# Tuning a helical minibinder against Blautia HPr

The starting design was a 76-residue minibinder that rested its first and third helices on a mostly helical face of its target, an HPr family phosphocarrier protein from Blautia.

Target sequence: MILEVMLNSEKDAVDFVSKITTFPEHVDLSYGHYSVDAKSILGVLGIGVGKKVRLSVYSDDTKTLEESIRGYIAS

Starting binder: SRRTRREYKRQLERFDKRILKMMQNEEENEKEFKELSKEAKELYKEIKESGGDEELLAMALALLRILHRYFAELRQ

Backbone model:
Amino acid sequence: MILEVMLNSEKDAVDFVSKITTFPEHVDLSYGHYSVDAKSILGVLGIGVGKKVRLSVYSDDTKTLEESIRGYIAS
Amino acid sequence: SRRTRREYKRQLERFDKRILKMMQNEEENEKEFKELSKEAKELYKEIKESGGDEELLAMALALLRILHRYFAELRQ
């Protein structure tokens, strides 16, 4: 599953990562050619905040994860 | 070596979890930030001197930048 998300601050990034880490699925966050583990606060902040980024969830069942992060879904 | 790379990556992952918990609490952690900053500077030097790859160096630099910014805010 691929979503666009936006994190407007480092506080949003912390909350986002905190929620993603509760799920067992492999999740990547990417911007341009950069891809990081979405469960890594250093990785996510390395991409930066204040821009639309791509979230890739490698699972067949993403409903609960999607609901957990709904506030950050940009489109 | 690849063994050294795995060890550094594992250490960076421990820092990652520790920083996440500290940022979630927002309580004053000046002593812990100072200690973590010292450890992070040592890790960055080790990765750089070992000929560390760009991914590890980028993660270590992000770690230092995050710690520097939060430490500066605690000094207000």
């Amino acid at each position: 599953m691929i979503l666009e998300v936006m994190l407007n601050s480092e506080k949003d990034a912390v909350d986002f990562v905190s929620k993603i880490t509760t799920f067992p699925e492999h999740v990547d966050l990417s911007y341009g050619h950069y891809s990081v583990d979405a469960k890594s606060i250093l990785g996510v902040l390395g991409i930066g905040v204040g821009k639309k980024v791509r979230l890739s969830v490698y699972s067949d069942d993403t409903k609960t994860l999607e609901e957990s992060i709904r506030g950050y879904i940009a489109s | 070596s690849r063994r050294t790379r795995r060890e550094y990556k594992r250490q960076l992952e421990r820092f990652d979890k520790r920083i996440l918990k500290m940022m979630q609490n927002e309580e004053e952690n000046e002593k812990e930030f100072k200690e973590l900053s010292k450890e992070a500077k040592e890790l960055y030097k080790e990765i750089k001197e070992s000929g560390g790859d760009e991914e590890l160096l980028a993660m270590a630099l992000a770690l230092l930048r995050i710690l520097h910014r939060y430490f500066a805010e605690l000094r207000q």

Every structure and outcome here was computed, and none was measured.

On binder helix 1, D16 hydrogen-bonded to target S40 and to the backbone of target I41 and L42. Binder L20 lay against target V14, V17 and I41, binder M23 touched target V14, and binder Q24 hydrogen-bonded to target S18. On helix 3, L63 met target L42, I66 met target L45, and R69 formed a salt bridge with target E10.

Each new design was made from the best so far, called the working design. Residues belong to the binder unless marked as the target's.

## The edges of helices 1 and 3

Predicted affinity fell with Q24→L and E26→F. Leucine could not keep Q24's hydrogen bond to target S18, while E26, in a loop, had only grazed target K11. The design had no reliable pose, and neither mutation could be blamed separately.

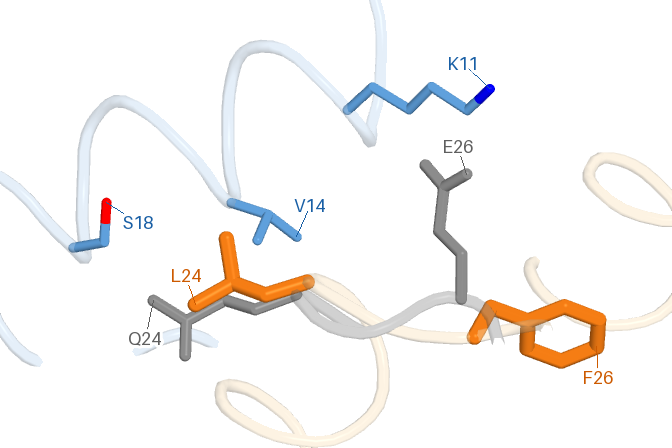
Q24→L and E26→F near target K11, V14 and S18, with old side chains gray, new ones orange and target residues blue. The close-ups each come from a single predicted structure, whose polar contacts are dashed; some don't hold up in repeat predictions, and the text doesn't count them.

A40→T with M59→K ranked higher and became the working design. Position 40, on helix 2, made no lasting target contact in either form. On helix 3, M59 had only brushed target L42, whereas K59 packed against it, plausibly using the hydrocarbon stretch of its side chain. A62 also reached target L42, although D16 lost its packing against target I41 and L42. The contacts point toward K59, but the two mutations arrived together.

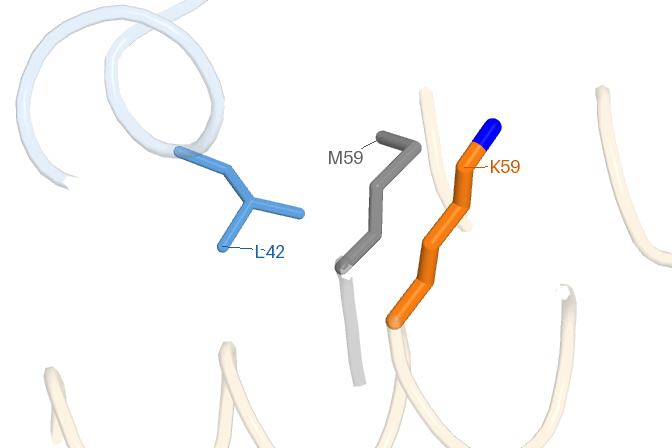
M59→K beside target L42.

## Around target S40 and L42

D16→H and K17→R, both on helix 1, lowered predicted affinity sharply. D16 had held its hydrogen bonds to target S40, I41 and L42, and K17 had bonded to the backbone of target K39. The new design could not be placed with confidence. A bulky histidine may fit poorly in aspartate's place, though arginine could also have contributed.

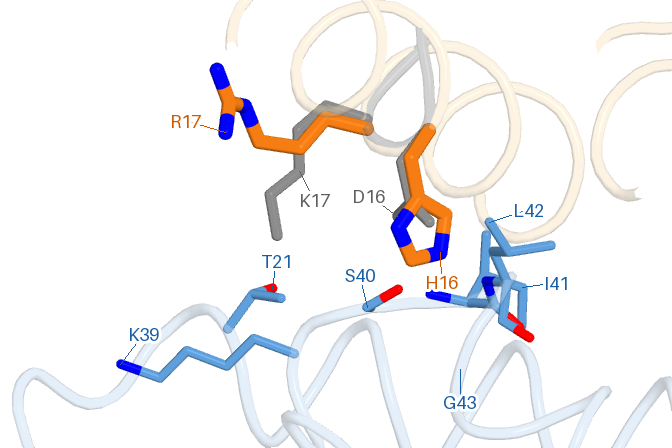
D16→H and K17→R laid onto the earlier pose, near target K39, S40, I41 and L42.

K59→V was strongly disfavored by the calculation. Lysine had leaned on target L42, and with valine no dependable pose emerged. Valine is shorter than lysine or methionine and less comfortable in a helix, so either reach or helix stability may have suffered.

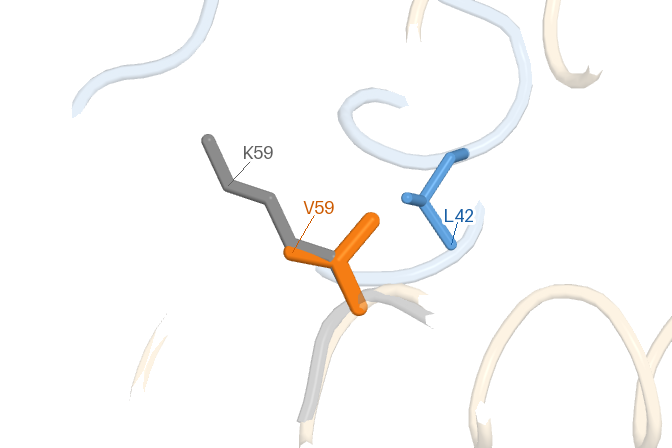
K59→V laid onto the earlier pose, beside target L42.

With D16→E, predicted affinity fell steeply. Glutamate kept the same hydrogen-bond partners and added packing against target I41 and L42, while A62 lost contact with target L42. These changes hardly explain so large a drop. Aspartate's shorter reach may simply give better geometry against the target backbone.

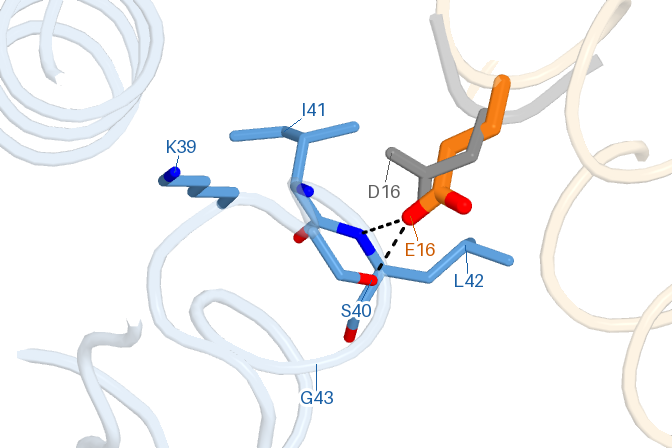
D16→E beside target S40, I41 and L42.

## The target helix from E10 to T22

R69→N, on helix 3, increased predicted affinity and was carried forward. Arginine's salt bridge with target E10 disappeared, and asparagine found no steady partner. The binder shifted, however, so that R65 paired with target E10, D16 packed against target I41, and I66 met target V14. In exchange, L20 left target V14, and A62 and I66 left target L42. The benefit probably came from the new seating, in which a neighbor one helical turn away took over the salt bridge.

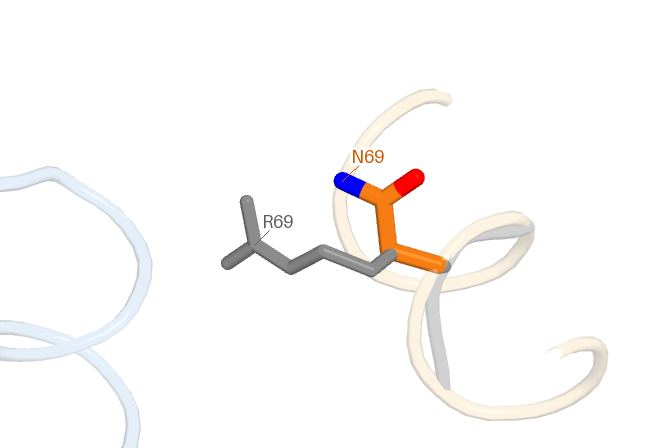
R69→N, with the old binder laid onto the new pose.

The design carrying L20→Y and Q24→Y ranked far lower. On helix 1, L20 had nestled among target V17, S18 and I41, and Q24 had rested on target T21. No trustworthy pose was found for the tyrosines. Their large rings may have crowded the interface, but their effects could not be separated.

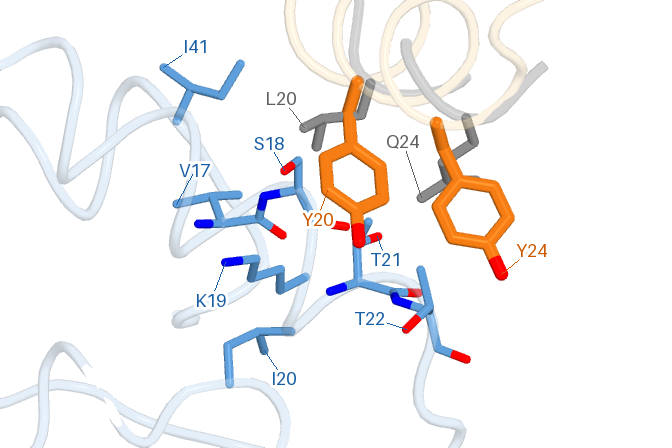
L20→Y and Q24→Y laid onto the earlier pose, near target V17, S18, T21 and I41.

## The leucines facing target L42

L12→S, on helix 1, brought a large decrease in predicted affinity. Leucine had made only glancing contact with target L42, yet serine left the binder's placement uncertain. So light a contact explains little, and L12 may instead help hold the binder's own helices together.

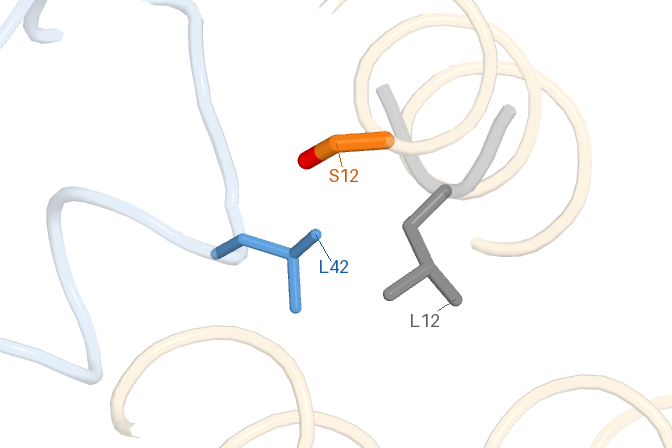
L12→S near target L42.

The calculation strongly disfavored L63→F on helix 3. Phenylalanine still lay against target L42, but the binder moved. Q24 gained packing with target S18, and I66 traded target V14 for target L45. The salt bridges from R65 to target E10 and from E73 to target K11 both broke, leaving E73 near the like charge of target E10. The larger side chain apparently pushed distant charges out of register.

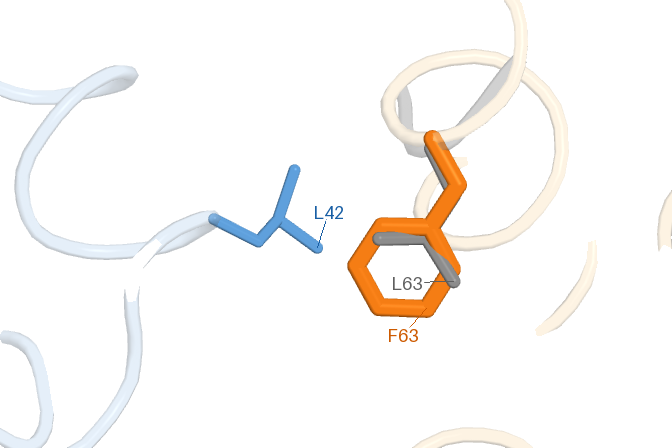
L63→F beside target L42, with the old binder laid onto the new pose.

L63→D also sent predicted affinity far down. Where leucine had covered target L42, aspartate offered a short, charged side chain, and no convincing pose resulted. Burying a carboxylate against a nonpolar surface was the likely cost.

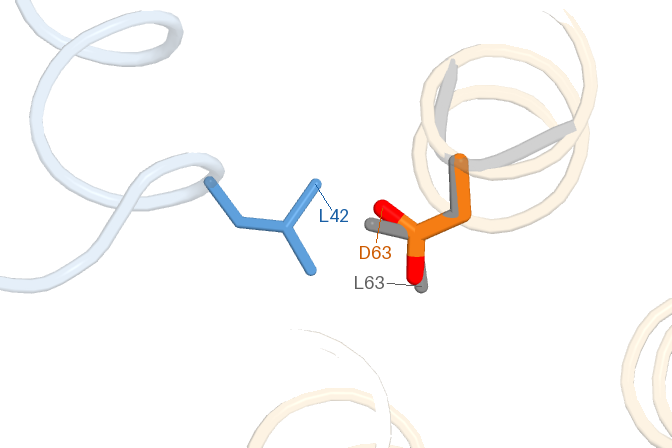
L63→D laid onto the earlier pose, beside target L42.

L12→P ranked far below the working design. Leucine's faint touch on target L42 gave way to a complex that could not be modelled reliably. Proline lacks the backbone hydrogen that a helix needs, although the serine result suggests that losing leucine was costly in itself.

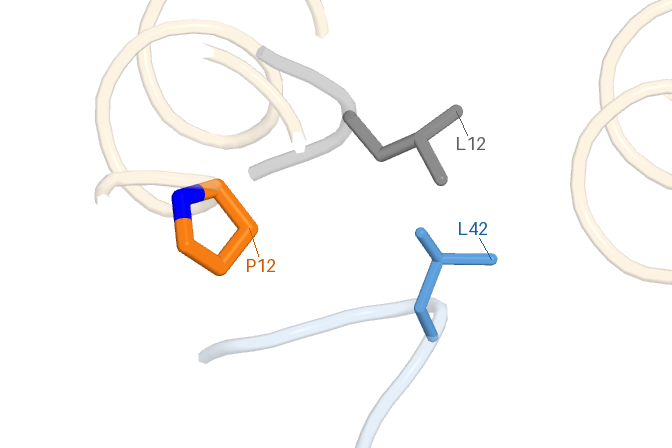
L12→P laid onto the earlier pose, near target L42.

## Between target V14 and I41

Predicted affinity rose with I66→V, which joined the working design. Isoleucine, on helix 3, had packed against target V14. Valine kept that contact and added target I41. Being one carbon smaller with the same branching, it may have settled more neatly between the two nonpolar side chains.

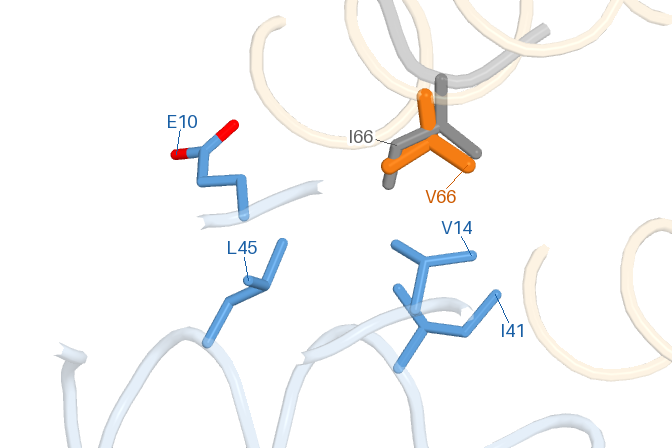
I66→V among target E10, V14, I41 and L45.

## Outlying positions and the target's K39–L42 stretch

E7→A left predicted affinity essentially unchanged and was not kept. Neither side chain at this early helix 1 position had a persistent target contact, which fits the neutral result.

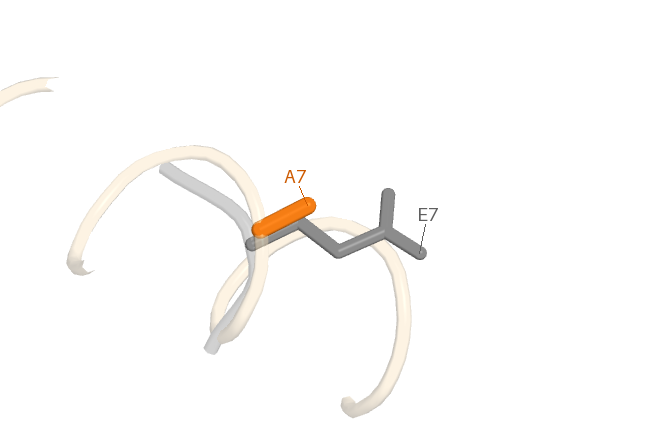
E7→A, with no target residue close enough to be drawn.

L63→M caused a steep fall in predicted affinity. Methionine preserved the contact with target L42, and in the shifted pose V66 reached that residue too. However, K59 lost target L42, D16 stopped packing against target I41, and R65 lost its salt bridge with target E10. As with phenylalanine, being nonpolar was not enough, suggesting that leucine's shape helped set the pose.

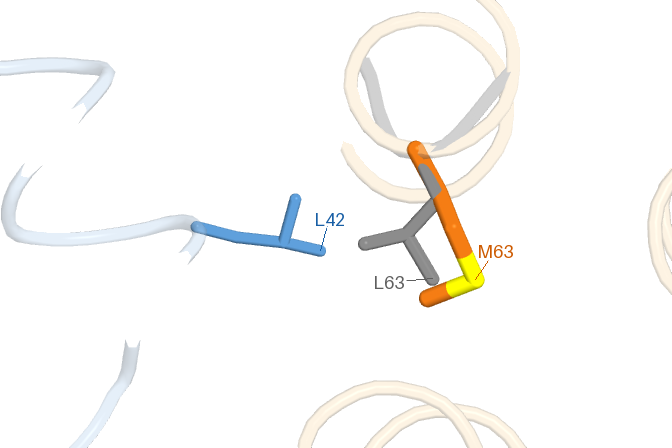
L63→M beside target L42, with the old binder laid onto the new pose.

L12→A was heavily disfavored by the calculation. Leucine had only skimmed target L42, but once again its replacement gave no credible pose. Alanine suits helices well, so helix disruption alone is an unlikely explanation. Loss of nonpolar bulk would account for serine, proline and alanine alike.

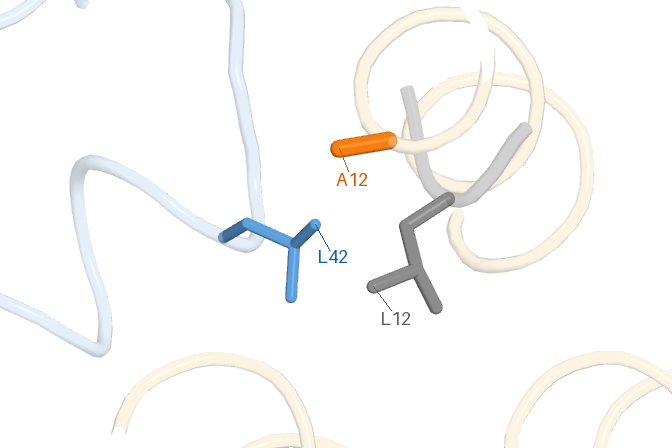
L12→A near target L42.

The E26→P design ranked about level with the working design, which stayed as it was. Neither residue engaged the target steadily, and the loop apparently had room for proline's restricted backbone.

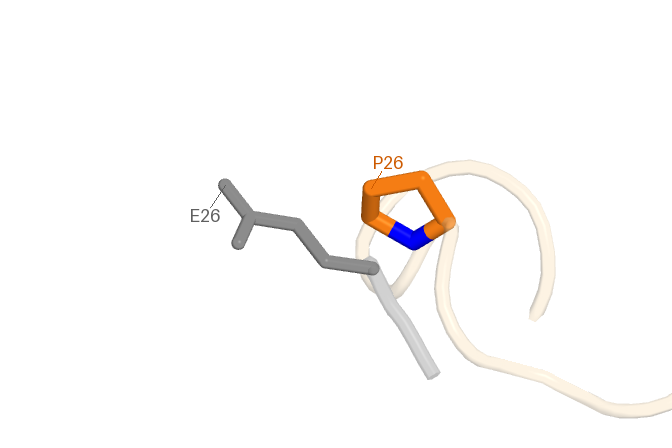
E26→P, with no target residue near enough to be shown.

Combining K17→R with L63→M greatly decreased predicted affinity. K17 by then had no stable target contact, whereas arginine hydrogen-bonded to the backbone of target K39. M63 stayed on target L42 as the pose shifted, bringing L20 onto target V14 and Q24 into a hydrogen bond with target S18. Yet D16, K59 and R65 lost the same contacts as with L63→M alone. Methionine was probably the main liability, and arginine did not rescue it.

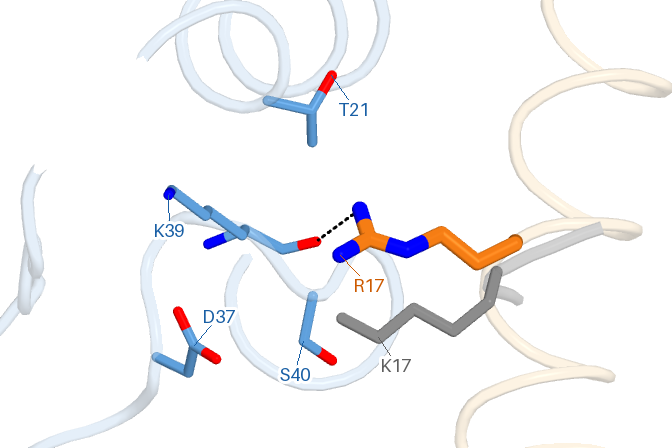
K17→R near target T21, D37, K39 and S40.

## What this target wants from a binder

The best design carried A40→T, M59→K, I66→V and R69→N. It ranked far higher than the start, and its interface was predicted with confidence.

Final binder: SRRTRREYKRQLERFDKRILKMMQNEEENEKEFKELSKETKELYKEIKESGGDEELLAKALALLRVLHNYFAELRQ

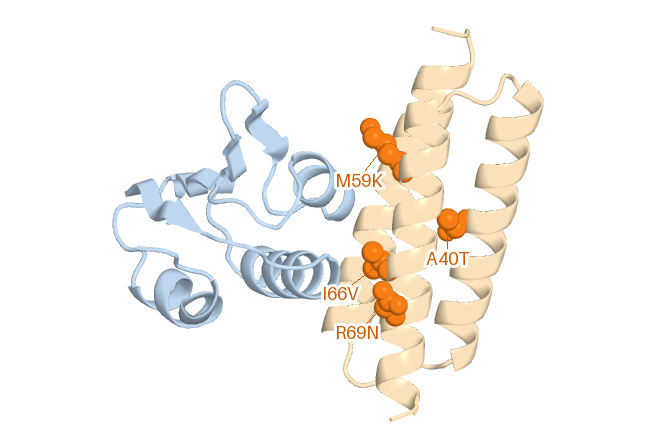
The whole final complex, with the target pale blue, the binder pale orange and side chains that differ from the start as orange spheres.

The predictions favor aspartate at binder position 16, hydrogen-bonded to target S40 and the backbone of target I41 and L42. Even glutamate was a poor substitute.

Beside that anchor, they favor closely fitted nonpolar side chains. I19, L20, M23 and a compact V66 covered the patch formed by target V14, V17 and I41. Target L42 was best served by leucine at 63 and a long side chain such as lysine at 59. Charges mattered in the context of the pose: the favored arrangement paired R65 with target E10 and E73 with target K11, leaving a neutral asparagine at 69.

The calculations argue against shrinking L12 despite its slight contact, placing valine at 59, introducing tyrosines at 20 and 24 together, or replacing L63 with an aromatic, flexible or charged residue. Positions 7 and 26, which had no steady contacts in the best design, tolerated alanine and proline respectively, with no predicted gain.